The target was the archaeal DNA-directed RNA polymerase subunit Rpo5.

Target sequence: MSEEPETVQVFNVLNHELVPVHEVLDEDEAKALMARYGVKEDQLPKIQVADPAARAAGARPGDIIRVVRMSPTAGKAVAYRFVVEY

Starting nanobody (VHH), numbered sequentially along the chain: QVQLVESGGGVVQAGGSLRLSCAASGSTISGKRLAWYRQAPGNVRRLVAAIGRIFDTTNYEDSVRGRFTISRDNAENTVSLQMNSLKPEDTAIYYCNVSSYIPGVGRYLDSWGQGTQVTVSS

Predicted complex (target, then binder):
Amino acid sequence: MSEEPETVQVFNVLNHELVPVHEVLDEDEAKALMARYGVKEDQLPKIQVADPAARAAGARPGDIIRVVRMSPTAGKAVAYRFVVEY
Amino acid sequence: QVQLVESGGGVVQAGGSLRLSCAASGSTISGKRLAWYRQAPGNVRRLVAAIGRIFDTTNYEDSVRGRFTISRDNAENTVSLQMNSLKPEDTAIYYCNVSSYIPGVGRYLDSWGQGTQVTVSS
Repeated sequence: MSEEPETVQVFNVLNHELVPVHEVLDEDEAKALMARYGVKEDQLPKIQVADPAARAAGARPGDIIRVVRMSPTAGKAVAYRFVVEY
Repeated sequence: QVQLVESGGGVVQAGGSLRLSCAASGSTISGKRLAWYRQAPGNVRRLVAAIGRIFDTTNYEDSVRGRFTISRDNAENTVSLQMNSLKPEDTAIYYCNVSSYIPGVGRYLDSWGQGTQVTVSS
């Protein structure tokens, strides 16, 4: 018998993974992120400014984008991308 | 809102160097995205170099990487572009750009200078 919390979590993750949220970080958010993790922006995985998700977020080269997805195992998963122009 | 004045353009031999400067007034450049764009005759304006509004993280067009260096001076309210190993294809009008990100709207507001001519002769 599967647990209801795990079943509900799976449905929520699949729904959110189909429509992940992309947001450009403002200055305060980006500084807090870098202080929390102790890494420089250039050490982040990259996303092209031409990428449809980056374009929809209004991003420009040098921005950090937060990507929010729901995960089957962890619920909410957050990733960050550094915007570049190839 | 912010007014921008570029200087430092001119005519230089291939292999030479120039330093462009952009003086801002009317508002601080602190916390804003800074960039240099260029427009060659018959072409669209293209990004050359940018420095991030959050940190001094730089981004360069591939053809200038390793030759050009963008920098910001918040105390003097200026942005600069050091251009080394110049090539004839770098000939263009260079424009200073300052951008403010508006989080609630999710877009930038841009200010532009009038441009400064850079001509690289072979």

All structures and binding effects described here were computed rather than measured.

The first variant carried F55→M in the binder's CDR2. The starting design, which served as the initial reference, could not be placed reliably on the target, so F55 had no assignable partners. Predicted affinity fell. The variant's placement was also uncertain, leaving the loss unexplained.

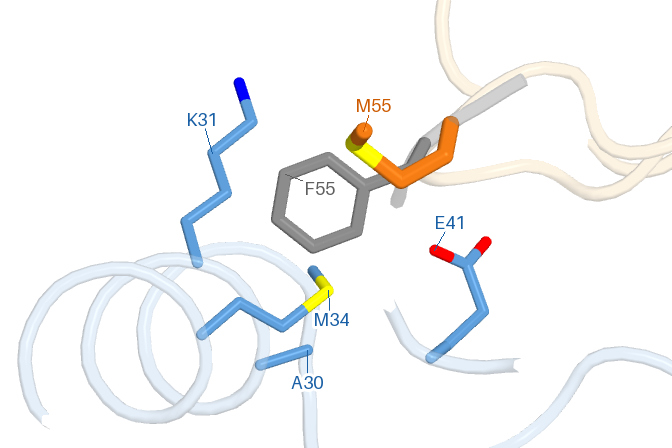
The binder's F55→M with target A30, K31, M34 and E41, showing the old side chain in gray, the new one in orange and target residues in blue. Throughout, dashed lines are the polar contacts of just the one model drawn; the text counts only contacts that most of the models share.

The replacement I54→V shortened the adjacent CDR2 residue, whose partners were likewise unknown. It was predicted to be neutral and was not retained. No dependable binding mode emerged, although the position appeared to tolerate a smaller hydrophobic side chain.

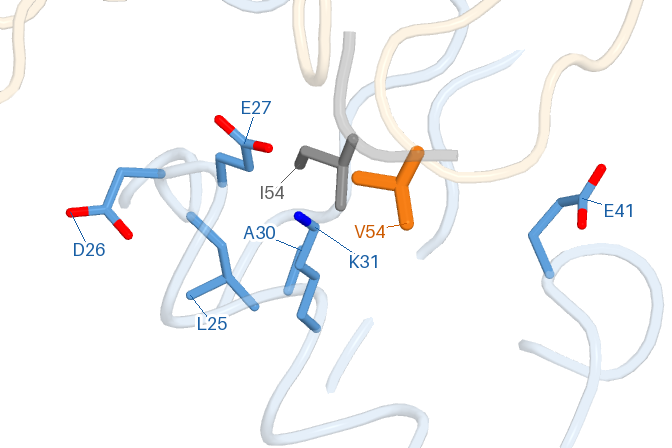
The binder's I54→V with target L25, D26, E27, A30, K31 and E41.

In CDR3, Y108→K exchanged an aromatic residue of undetermined contacts for a flexible, positively charged one. This variant was a poorer predicted binder. Its orientation remained unresolved, so a role for the ring could only be conjectured.

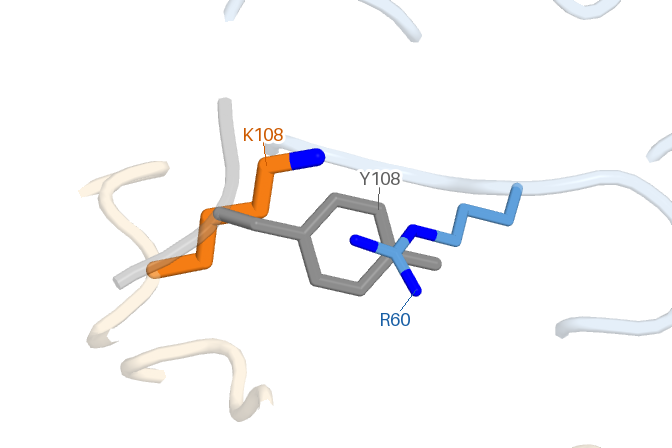
The binder's Y108→K with target R60, the earlier binder superimposed on the variant's pose.

The replacement D110→I removed a CDR3 carboxylate that had no established partner. It was expected to hurt binding. Without a reliable complex, loss of the charge could not be distinguished from the cost of adding a hydrophobic group.

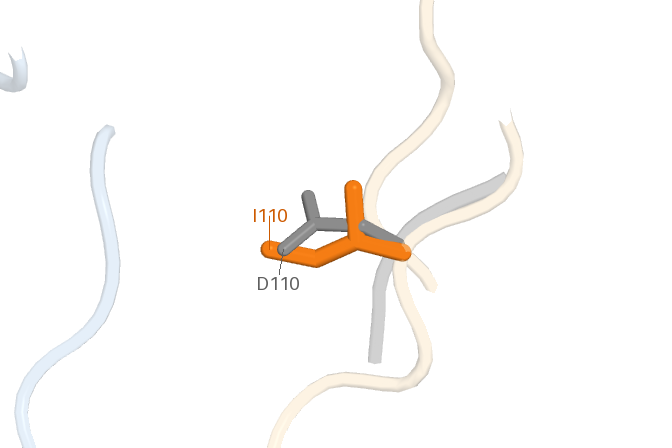
The binder's D110→I, with the earlier binder superimposed on the variant's pose and no target residue near enough to draw.

With G106→R, a CDR3 glycine of unknown contacts gave way to a long, basic residue. Predicted affinity rose, and the variant became the reference. The nanobody now adopted a well-defined pose, in which R106 hydrogen-bonded to the backbone of target H22 and A56 and rested against A57. Arginine probably supplied an anchor that glycine, lacking a side chain, could not.

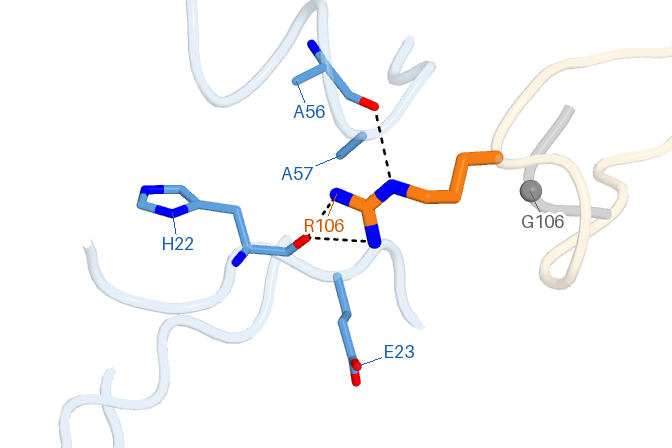
The binder's G106→R with target H22, E23, A56 and A57.

In this reference, binder Y108 lay against target R60 and D63 and hydrogen-bonded to D63. The replacement Y108→T was predicted to be deleterious, and the binding mode became uncertain. Threonine retained a hydroxyl but presumably lacked the reach and broad packing surface of tyrosine.

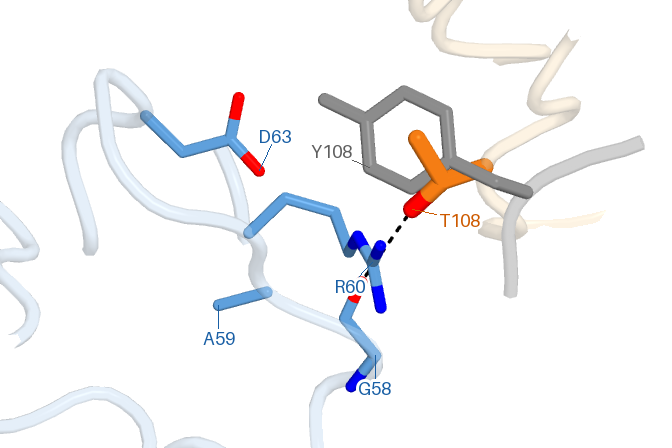
The binder's Y108→T with target G58, A59, R60 and D63.

The CDR2 replacement R53→G removed a side chain that formed a salt bridge with target D63 and a hydrogen bond to the backbone of L25. Predicted affinity dropped, and the nanobody could no longer be placed with confidence. Loss of both polar links was the likely cause, perhaps compounded by greater loop flexibility.

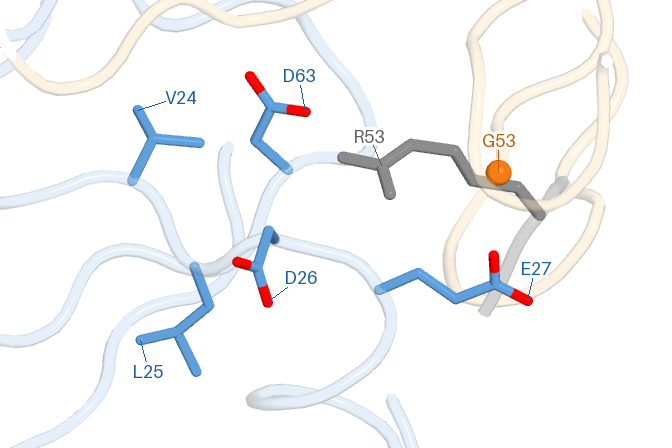
The binder's R53→G with target V24, L25, D26, E27 and D63.

The replacement R107→I altered a CDR3 residue that made no persistent contact with the target. The result was a poorer predicted binder with no settled orientation. Direct contacts did not explain the decline.

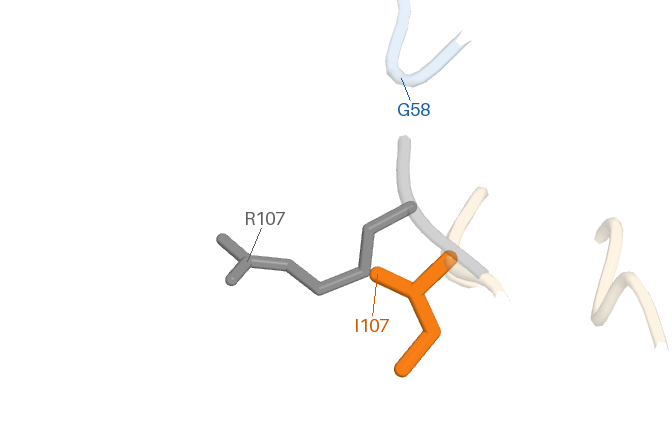
The binder's R107→I with target G58.

The variant S30→H/D110→Y changed a CDR1 serine that grazed target E27 and the CDR3 aspartate that formed a salt bridge with target R60. Predicted affinity fell sharply, and no reliable complex was obtained. The broken salt bridge was a plausible contributor, consistent with D110→I, but the two replacements were not separated.

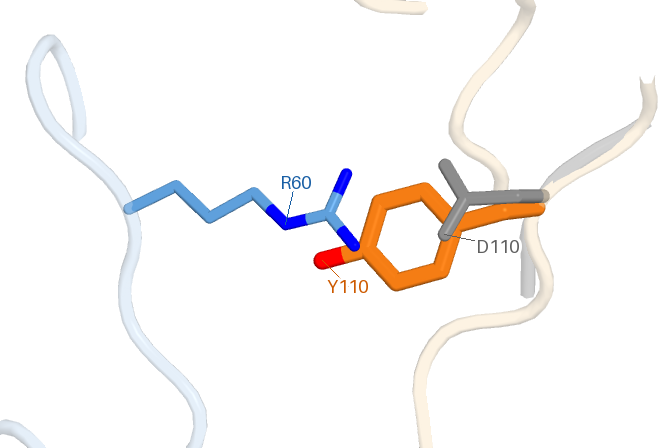
The binder's D110→Y with target R60, the variant superimposed on the earlier design's pose.

In R106→G/D110→E, the binder arginine that contacted target H22, A56 and A57 reverted to glycine, while the acid paired with target R60 was lengthened. The combination was expected to hurt binding and left the pose undefined. Reversion alone could have accounted for this, so the effect of glutamate remained unknown.

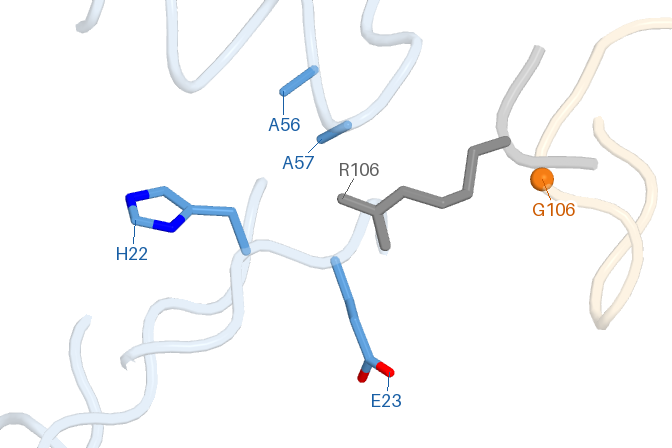
The binder's R106→G with target H22, E23, A56 and A57.

The replacement Y108→N put a small amide in place of the binder ring that engaged target R60 and D63. It was predicted to be strongly deleterious, and no new contacts could be assigned. Together with the lysine and threonine variants, it suggested that hydrogen-bonding capacity was insufficient here without the size and shape of tyrosine.

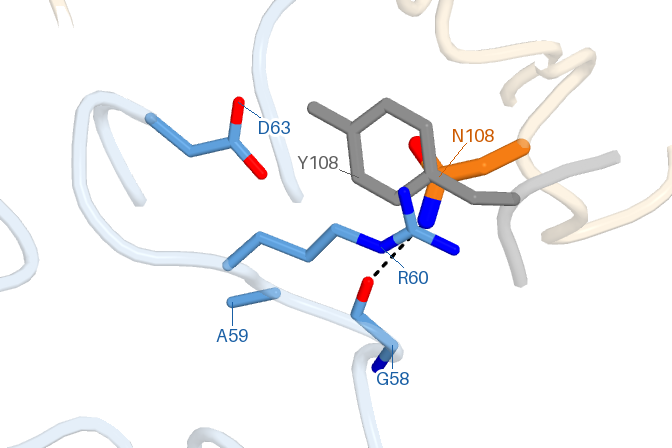
The binder's Y108→N with target G58, A59, R60 and D63.

The variant G52→S/N59→I changed two CDR2 residues, neither of which touched the target consistently. It was a better predicted binder and became the reference. Binder S52 now met target G62, and I59 lay against P61 and G62. Nearby, binder I54 shifted from target D63 to E27, while F55 left target I64 and F82 for A30 and K31. Isoleucine plausibly suited the nonpolar proline ring, but neither replacement could be credited alone.

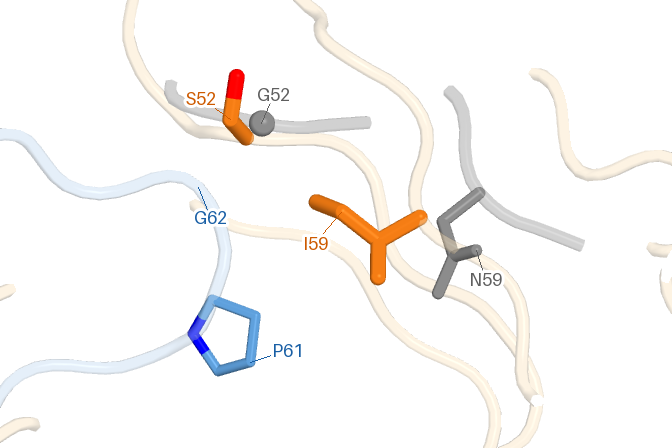
The binder's G52→S/N59→I with target P61 and G62.

Binder R107, which now brushed target G58, was changed in R107→V. Predicted affinity was essentially unchanged, and the reference was kept. Valine made no lasting target contact. Elsewhere, gains including a hydrogen bond from binder S52 to target E41 may have offset the hydrogen bonds to the target backbone lost by binder Y101 and R106. The contacts did not reveal why valine was tolerated when isoleucine, in an earlier background, was not.

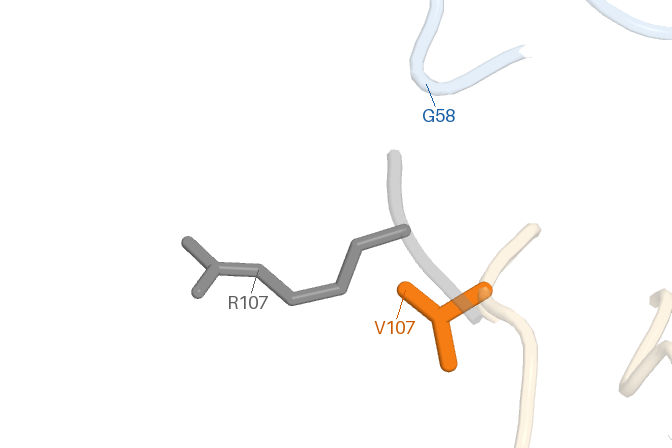
The binder's R107→V with target G58.

In CDR1, R33→T replaced an arginine that packed against target R60, close to its positive charge. Predicted affinity rose markedly, and this variant became the reference. T33 only skimmed target R60 and P61, so relief of charge repulsion was the likeliest explanation. Binder L47, in the framework, gained packing and a backbone hydrogen bond with target E85, and S52 bonded to target E41. Some contacts were lost, including the hydrogen bond from binder S99 to target R60.

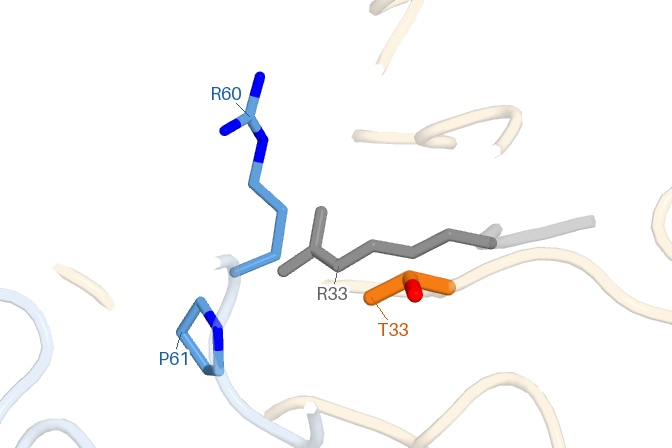
The binder's R33→T with target R60 and P61.

The replacement I54→T introduced a hydroxyl where the CDR2 isoleucine rested on target E27 and K31. It was predicted to be deleterious. T54 kept only the K31 contact and, despite some gains elsewhere, binder L47 lost its hydrogen bond to target E85. Since the similarly sized valine had been tolerated earlier, polarity seemed the likelier problem, as it would suit the aliphatic portions of E27 and K31 less well.

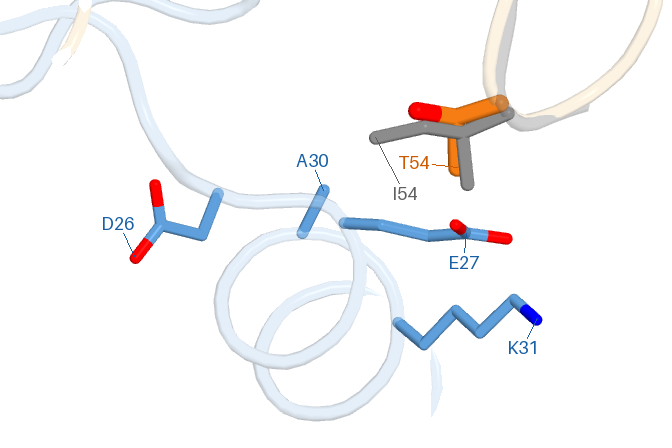
The binder's I54→T with target D26, E27, A30 and K31.

With S99→A, a CDR3 residue lying against target R60 lost its hydroxyl. The change was predicted to be neutral and was not carried forward. A99 made only glancing contact with R60, while binder R107 gained hydrogen bonds to the backbone of target A56 and A57, and binder T57 lost contact with target D42. The hydroxyl therefore appeared dispensable.

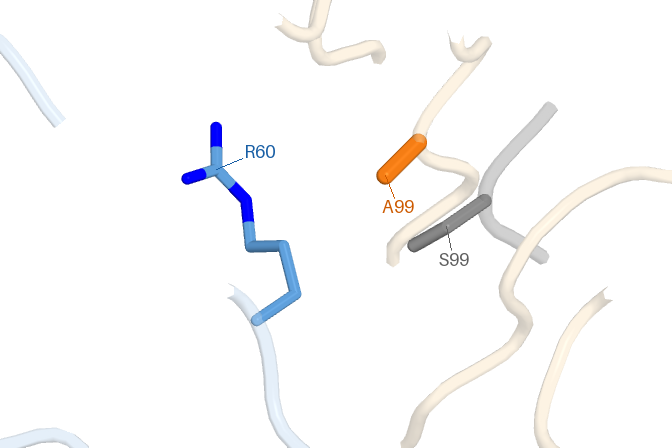
The binder's S99→A with target R60.

The best design overall carried R33→T/G52→S/N59→I/G106→R. It was a far better predicted binder than the starting nanobody, and its interface was modelled with confidence.

Final sequence: QVQLVESGGGVVQAGGSLRLSCAASGSTISGKTLAWYRQAPGNVRRLVAAISRIFDTTIYEDSVRGRFTISRDNAENTVSLQMNSLKPEDTAIYYCNVSSYIPGVRRYLDSWGQGTQVTVSS

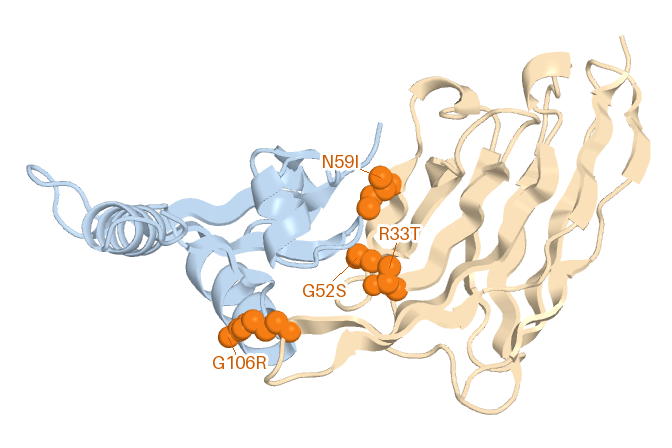
The final complex, with the target in pale blue, the binder in pale orange and side chains that differ from the start as orange spheres.

Taken together, the predictions favored a binder that complemented the target's R60–D63 segment. Binder D110 and R53 supplied opposite charges to target R60 and D63, respectively, and the large aromatic Y108 spanned both. A long, basic residue was preferred at binder position 106. In the final model, this arginine formed salt bridges with target D26 and E29, bonded to the V24 backbone and packed against E23, although it also approached the like charge of R66. Binder Y101 added a hydrogen bond to target D26.

The predictions also favored hydrophobic side chains in CDR2, with I54 against target E27 and K31, F55 against A30, K31, M34 and E41, and I59, introduced together with S52, against P61 and F82. The small polar binder residues S52 and T57 hydrogen-bonded to target E41, and framework L47 extended the interface to target E85. At binder position 33, a small, uncharged residue was preferred. The features predicted to be worth avoiding were a positive charge beside target R60, a polar residue at binder position 54, glycine at 53 or 106, and loss of the ring at 55 or 108 or of the carboxylate at 110.